# A nanobody against a Streptomyces polyketide cyclase

The target was a Streptomyces protein of the polyketide cyclase / dehydrase and lipid transport family.

Target sequence: MATFRFDTRVAQDPDRVWAVLTDVSMIPQWFPAVQEAHFDGTHRRLTTAEGTLKSLVVTKDDALRRFQYRFVEGMPQPIDFHLGTIDVLPDASGSRVVYSQEILPETLAPIVERAVGEGIAGIARYFAAHS

Starting nanobody, numbered sequentially along the chain: EVQLVESGGGVVQPGGSLRLSCAASGFTFSSYVMSWVRQAPGKGPEWVSAISKDGRRAYYADSVKGRFTISRDNSKNTLYLQMNSLRPEDTALYYCAKDSFSLTKIKYDISSQGTLVTVSS

This is the structural model for those sequences.
Amino acid sequence: MATFRFDTRVAQDPDRVWAVLTDVSMIPQWFPAVQEAHFDGTHRRLTTAEGTLKSLVVTKDDALRRFQYRFVEGMPQPIDFHLGTIDVLPDASGSRVVYSQEILPETLAPIVERAVGEGIAGIARYFAAHS
Amino acid sequence: EVQLVESGGGVVQPGGSLRLSCAASGFTFSSYVMSWVRQAPGKGPEWVSAISKDGRRAYYADSVKGRFTISRDNSKNTLYLQMNSLRPEDTALYYCAKDSFSLTKIKYDISSQGTLVTVSS
């Protein structure tokens, strides 16, 4: 199983960061590969230039500020296991955002590594521009 | 233009070893995840292995895990595949590929002829 974890520090307080990152409609603002995003109460539907991803939200814990999701449709091959995790933690200068994903089979690992890396970089850019 | 030139293929007996090389040019090599892909006669392309931009993380198909080692030298723009304990089913044309990012499609920028590996007694 492949696992990836990246983090960044942002100047905004944890509640503000949490509100942005858990608002599914905001995903296109910080993740450039996503053109549109829709939430139906249980699933996210993410539109990209090359196809649509559907993910199930499995955790939204406001006390921990932990958001977790699983891709269920639209990956280029069948998934044996996937979990995405975003944590928003207090930090001396604002917040620390930790973004991780786990994936099996490893055929999908390059896609997931790039997605997590682009995601954490996009989060950093969004909050730098909206301080 | 992107150019990838594979070398190091050949004929070996089962249990043998080969080391493949891929010389890259026409793009910033250190900015891309790189992959090895193989195509056996009569089959479609099969992903073999990938390596992160800085070379610190490597990924393998289950069929080659523990026998193959991918590596890269970003100062020489070169990708490698060390193949040990070779089996007849490893017989294929081997390509290196620059991954193109897509969340929904597996894409490879293959612009090369590959290097042939034949494993037979």
């Amino acid at each position: 199983m492949a696992t990836f974890r990246f983090d960044t520090r942002v100047a905004q307080d944890p509640d503000r960061v949490w509100a942005v990152l858990t608002d599914v409609s905001m995903i296109p603002q910080w993740f450039p590969a996503v053109q549109e995003a829709h939430f139906d109460g249980t699933h996210r539907r993410l539109t990209t230039a090359e196809g649509t991803l559907k993910s199930l939200v499995v955790t939204k814990d406001d006390a921990l500020r932990r958001f977790q999701y699983r891709f269920v449709e639209g990956m280029p091959q069948p998934i044996d296991f996937h979990l995405g995790t975003i944590d928003v933690l207090p930090d001396a200068s604002g917040s620390r955002v930790v973004y991780s994903q786990e994936i099996l089979p490893e055929t999908l690992a390059p896609i997931v590594e790039r997605a997590v890396g682009e995601g954490i970089a996009g989060i950093a850019r969004y909050f730098a521009a909206h301080s | 233009e992107v150019q990838l030139v594979e070398s190091g293929g050949g004929v070996v007996q089962p249990g043998g070893s080969l080391r493949l090389s891929c010389a890259a040019s026409g793009f910033t090599f250190s900015s891309y995840v790189m992959s090895w892909v193989r195509q056996a006669p009569g089959k479609g392309p099969e992903w073999v292995s990938a390596i992160s931009k800085d070379g610190r993380r490597a990924y393998y198909a289950d069929s080659v895990k523990g026998r193959f080692t991918i590596s890269r030298d970003n100062s020489k723009n070169t990708l490698y595949l060390q193949m040990n304990s070779l089996r007849p089913e490893d017989t294929a044309l081997y390509y290196c590929a620059k991954d193109s990012f897509s969340l929904t499609k597996i894409k490879y920028d293959i612009s090369s002829q590959g290097t042939l590996v034949t494993v037979s007694s």

All structures and binding outcomes here were computed predictions, and none was measured experimentally.

## 1. Position 107

The first variant carried arginine in place of the nanobody's Lys107, which formed a salt bridge with target Glu50. The modelled interaction was essentially unchanged, and the parent was kept. Arginine made the same bridge, suggesting that either positive side chain served.

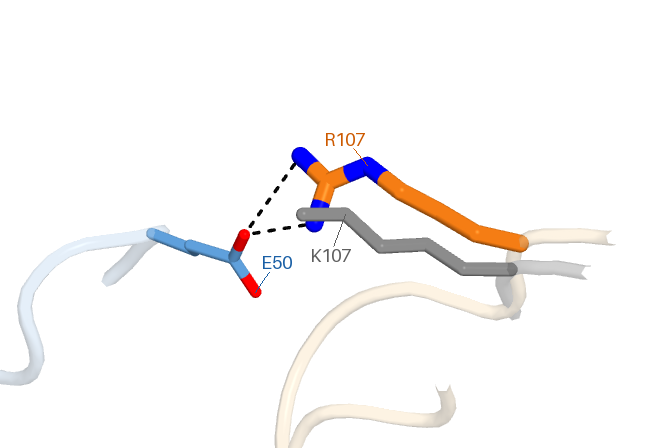
Arginine (orange) in place of Lys107 (gray), with target Glu50 (blue). Each close-up shows one of several predicted models, with close polar atoms joined by dashes; some don't hold up in repeat predictions, and the text doesn't count them.

## 2. Positions 59 and 105

Leucine went in place of Tyr59, which packed against target Phe4, Glu106 and Ala109, and phenylalanine in place of Lys105, which grazed target Glu50, Pro76 and Ile111. The modelled interaction became far weaker, and both mutations were dropped. No reliable pose emerged; lost aromatic packing was one possible cause.

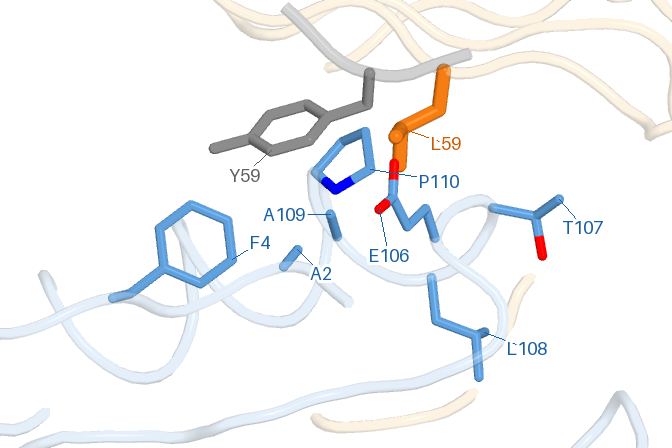
Leucine in place of Tyr59, with target residues including Phe4, Glu106 and Ala109.

## 3. Positions 102 and 103

This variant had threonine in place of Ser102, which hydrogen-bonded to target Glu50, and histidine in place of Leu103, which lay against target Phe31 and Leu53. The modelled interaction weakened, so the parent stayed. The binding geometry was uncertain, but polar histidine may have suited that hydrophobic patch poorly.

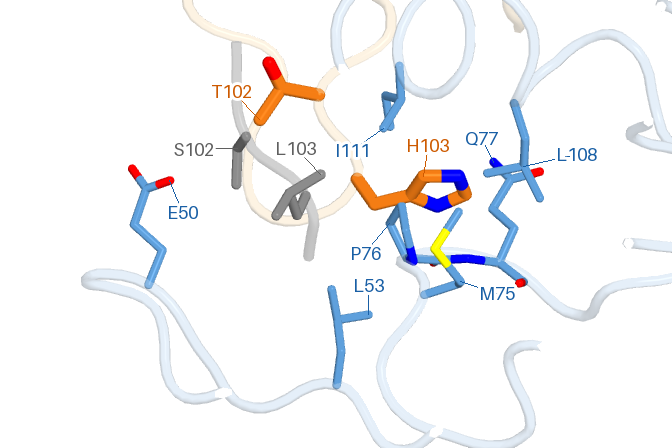
Threonine in place of Ser102 and histidine in place of Leu103, overlaid on the parent's pose, with target Glu50 and Leu53.

## 4. Positions 103 and 104

Tryptophans stood in place of Leu103 and Thr104. The leucine had touched target Phe31 and Leu53, while the threonine had hydrogen-bonded to the target's Glu50 backbone and touched Gly51 and Leu53. A weaker modelled interaction ruled the pair out. The nanobody could not be placed confidently, perhaps because two indole rings were too bulky.

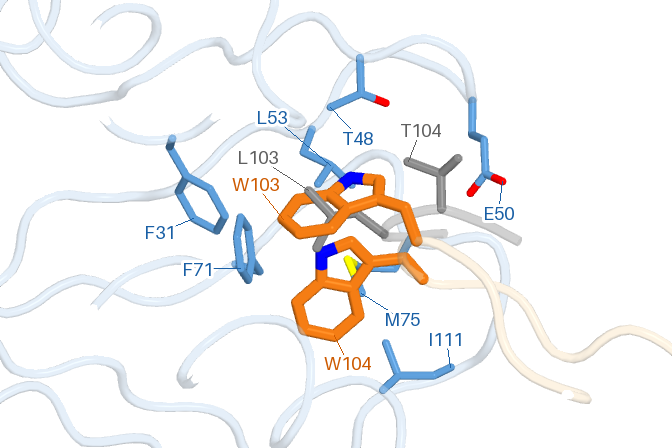
Tryptophans in place of Leu103 and Thr104, with target Phe31, Glu50 and Leu53.

## 5. Position 100

Glutamine was put in place of Ser100, which had no lasting target contact. The modelled interaction stayed about level, and the parent remained. Glutamine found no partner either, which probably explained the indifference.

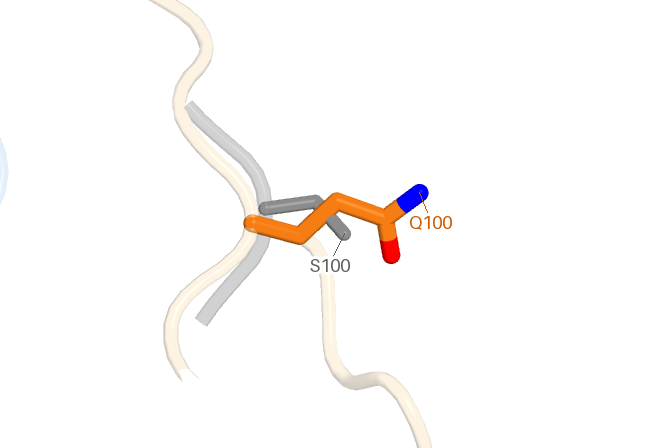
Glutamine in place of Ser100, with no target residue near enough to show.

## 6. Position 102

Methionine went in place of Ser102, the hydrogen-bond partner of target Glu50. This mutation made the modelled interaction far weaker and was discarded. With no dependable pose the cause was unclear, though the site may have needed a small residue.

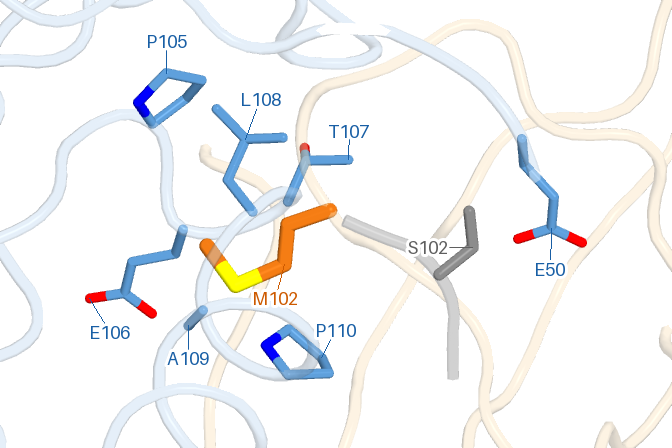
Methionine in place of Ser102, overlaid on the parent's pose, with target Glu50 and Pro105 through Pro110.

## 7. Positions 59 and 101

The variant combined tryptophan in place of Tyr59, which touched target Phe4, Glu106 and Ala109, with glycine in place of Phe101, which rested on target Arg114 and Ala115. The modelled interaction grew far stronger, and this became the parent.

Trp59 kept tyrosine's contacts and added target Glu113, while the Gly101 backbone hydrogen-bonded to target Arg114. The nanobody's Lys107 lost its salt bridge. The larger ring probably covered more of the target helix, and glycine may have let the loop settle closer, but this variant did not separate their contributions.

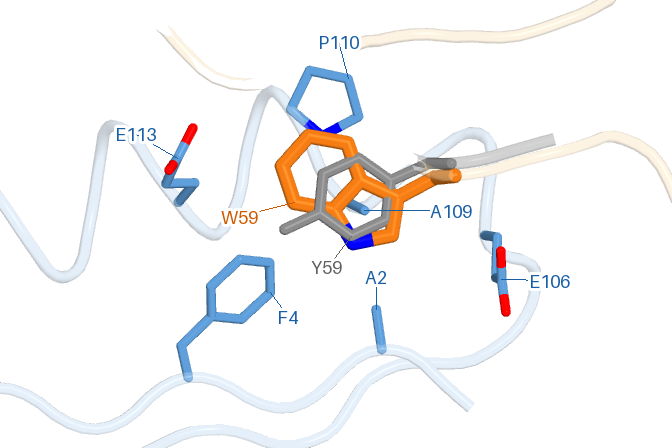
Tryptophan in place of Tyr59, with target Phe4, Glu106, Ala109 and Glu113.

## 8. Positions 103 and 104

Phenylalanines went in place of Leu103, now against target Leu53, Ile111 and Ala115, and Thr104, still bonded to the target's Glu50 backbone beside Gly51 and Leu53. The modelled interaction hardly changed, and neither was kept. Phe103 touched only target Ala115; Phe104 packed against target Glu50, Gly51 and Leu53. Ring packing may have offset the lost hydrogen bond.

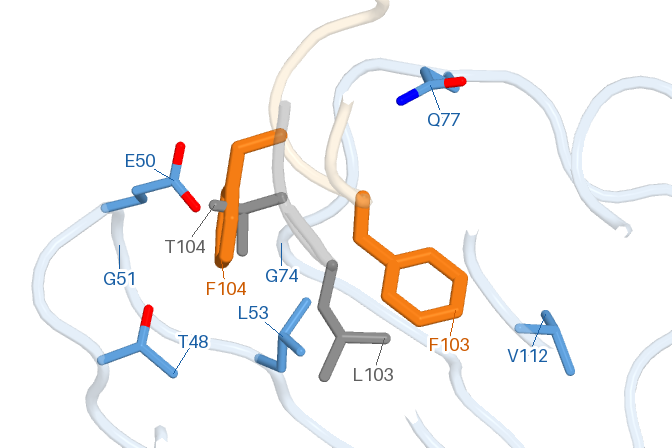
Phenylalanines in place of Leu103 and Thr104, with target Glu50, Gly51 and Leu53.

## 9. Positions 52 and 57

Arginine stood in place of Ser52, which brushed target Glu113, and leucine in place of Arg57, then without a steady partner. The modelled interaction was much as before, so the parent stayed. Arg52 formed a salt bridge with target Glu113, Leu57 met target Phe4, and Leu103 reached target Val112. The contacts did not explain why no gain followed.

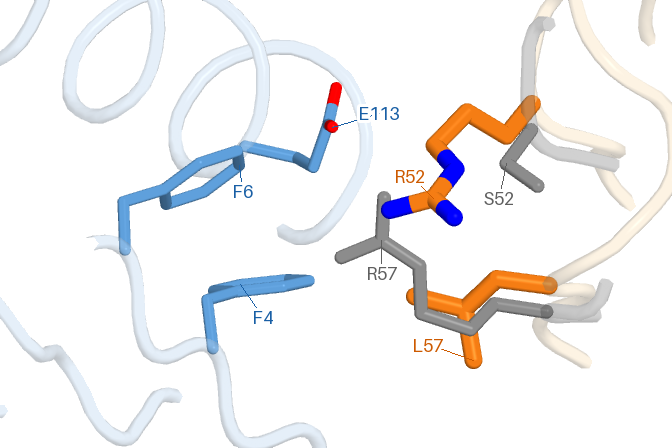
Arginine in place of Ser52 and leucine in place of Arg57, with target Phe4, Phe6 and Glu113.

## 10. Positions 100 and 107

Threonine went in place of Ser100, which grazed target Arg114, and arginine in place of Lys107, now without a stable contact. The modelled interaction strengthened, and both were carried forward.

Arg107 restored the bridge to target Glu50, whereas Thr100 made no steady contact. The Ser102 backbone bonded to target Arg114, Leu103 reached target Ala33, and Lys105 met target Glu50. Arginine's reach plausibly mattered once lysine no longer bridged, although threonine may also have reshaped the loop.

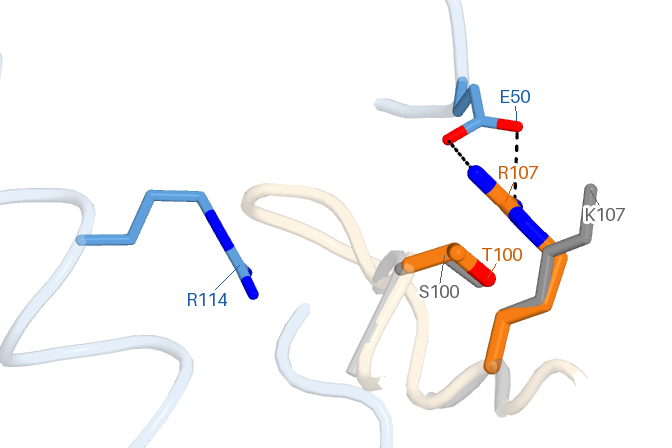
Threonine in place of Ser100 and arginine in place of Lys107, with target Glu50 and Arg114.

## 11. Positions 102 and 103

This variant had glutamate in place of Ser102, which bonded to target Glu50 and Arg114, and isoleucine in place of Leu103, which touched target Phe31, Ala33 and Ala115. The modelled interaction weakened sharply, and the parent was retained. No trustworthy pose resulted, but repulsion between the new glutamate and target Glu50 was plausible.

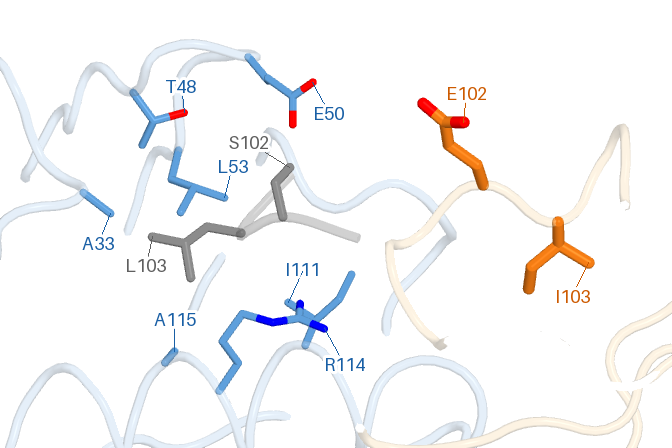
Glutamate in place of Ser102 and isoleucine in place of Leu103, overlaid on the parent's pose, with target Glu50, Arg114 and Ala115.

## 12. Positions 33 and 107

Proline was put in place of Val33, which packed against target Pro110, and asparagine in place of Arg107, which bridged to target Glu50. The modelled interaction was much weaker, and both were dropped. Neither new residue held a contact; Ser102 also lost its bond to target Glu50, and Leu103 left target Phe31. Asparagine's lack of charge, proline's backbone constraint or both may have been responsible.

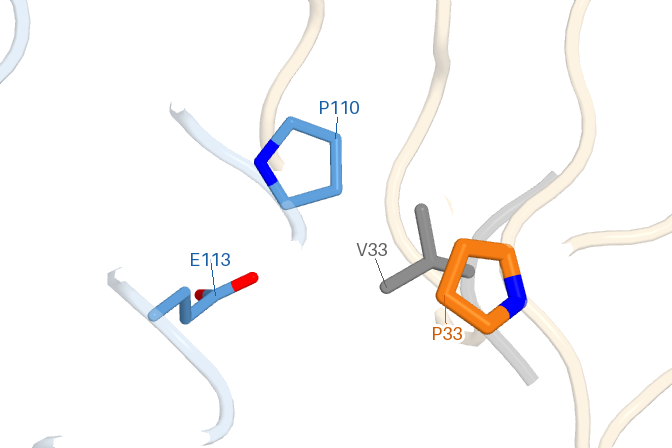
Proline in place of Val33, with target Pro110 and Glu113.

## 13. Position 59

Tyrosine returned in place of Trp59, which covered target Phe4, Glu106, Ala109, Pro110 and Glu113. The modelled interaction became far weaker, so tryptophan stayed. Tyrosine packed only against target Ala2 and Ala109, and the nanobody's Ser102, Leu103 and Lys105 lost the contacts gained in variant 10. This single mutation isolated tryptophan's value, which probably lay in its broader ring.

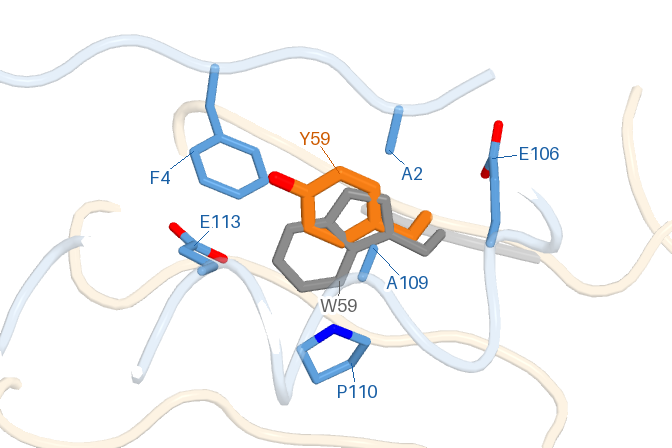
Tyrosine in place of Trp59, with target Ala2, Phe4, Ala109 and Pro110.

## 14. Positions 102 and 103

Asparagine went in place of Ser102, the partner of target Glu50 and Arg114, and alanine in place of Leu103, which lay on target Phe31, Ala33 and Ala115. A far weaker modelled interaction left the parent standing. The pose was unresolved; asparagine may have crowded its site, and alanine offered less hydrophobic surface.

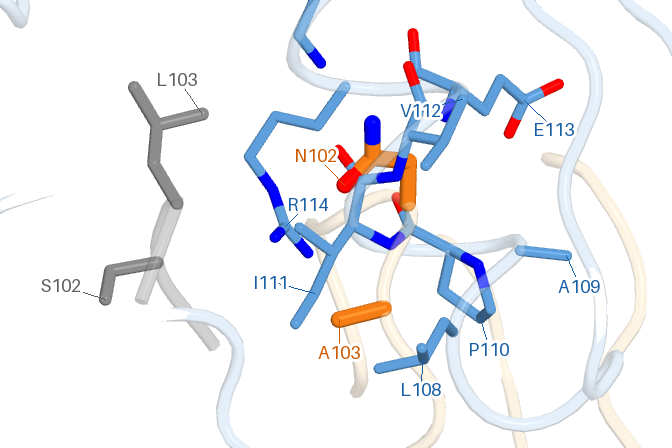
Asparagine in place of Ser102 and alanine in place of Leu103, overlaid on the parent's pose, with target Leu108 through Ala115.

## 15. Position 33

Isoleucine stood in place of Val33, which touched target Pro110. The modelled interaction got stronger, and the variant became the parent. Ile33 kept that contact and reached target Glu113, so its extra carbon probably improved packing on the helix. Ser102 lost its hydrogen bonds to target Glu50 and Arg114, suggesting that they were dispensable.

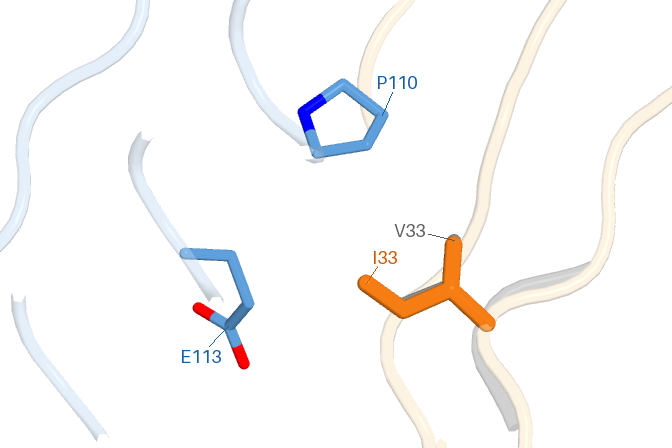
Isoleucine in place of Val33, with target Pro110 and Glu113.

## 16. Positions 100 and 101

The variant carried valine in place of Thr100, which skimmed target Arg114, and aspartate in place of Gly101, whose backbone bonded to that arginine. The modelled interaction weakened greatly, and neither was adopted. The Val100 backbone bonded to target Arg114 and Ser102 regained both hydrogen bonds, but Asp101 sat near target Glu118. Charge repulsion, or the loss of glycine's flexibility, may have outweighed those gains.

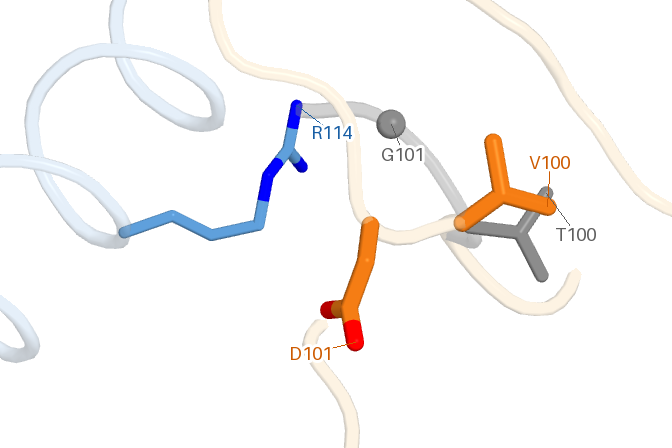
Valine in place of Thr100 and aspartate in place of Gly101, with target Arg114 and the parent overlaid on the new pose.

## 17. Positions 59 and 107

Tyrosine went in place of Trp59, which spanned target Ala2, Phe4, Glu106, Ala109, Pro110 and Glu113, and lysine in place of Arg107, which bridged to target Glu50. The modelled interaction came out far weaker, and the parent was kept. Lysine preserved the bridge. Tyrosine hydrogen-bonded to target Glu113 but packed only against the target's Ala2, Phe4 and Ala109, so reduced coverage was the likelier cause, as in variant 13.

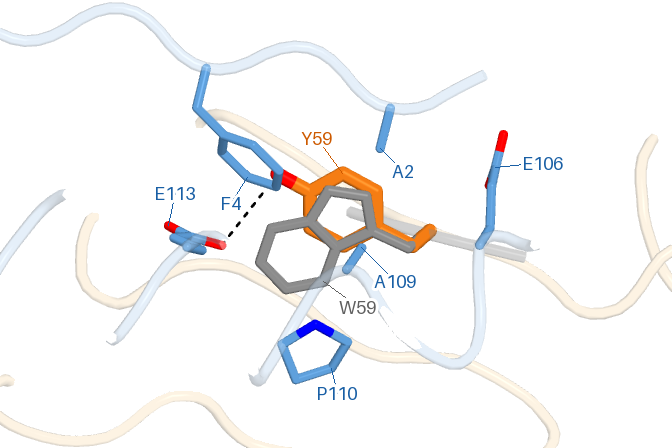
Tyrosine in place of Trp59, with target Phe4, Glu106, Pro110 and Glu113.

## What the target favored

The best design, variant 15, differed from the start by Ile33, Trp59, Thr100, Gly101 and Arg107. Its modelled interaction was far stronger, with a confidently predicted interface.

Final sequence: EVQLVESGGGVVQPGGSLRLSCAASGFTFSSYIMSWVRQAPGKGPEWVSAISKDGRRAWYADSVKGRFTISRDNSKNTLYLQMNSLRPEDTALYYCAKDTGSLTKIRYDISSQGTLVTVSS

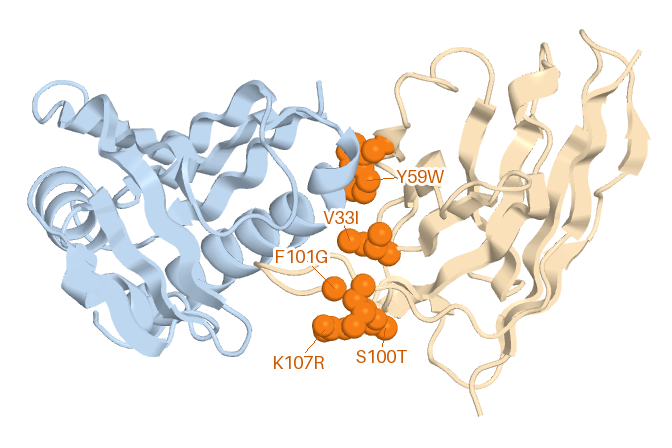
The final complex, with the target pale blue, the nanobody pale orange and the mutated side chains as orange spheres.

The predictions favored broad packing on the target helix around Pro110, most clearly from tryptophan at nanobody position 59 and isoleucine at 33. Trp47, the Tyr60 backbone and Lys65 engaged target Glu106, and Asp99 paired with target Arg114, though these were never varied.

In the nanobody's long loop, the favored combination was glycine at 101, a small serine at 102, a hydrophobic leucine at 103 and arginine at 107 facing target Glu50. Thr104 bonded to that glutamate's backbone, although phenylalanines at 103 and 104 were tolerated.

The predictions disfavored smaller side chains at 59 and every variant that replaced Ser102. Paired mutations also argued, less directly, against acidic residues at 101 or 102 and against two tryptophans at 103 and 104.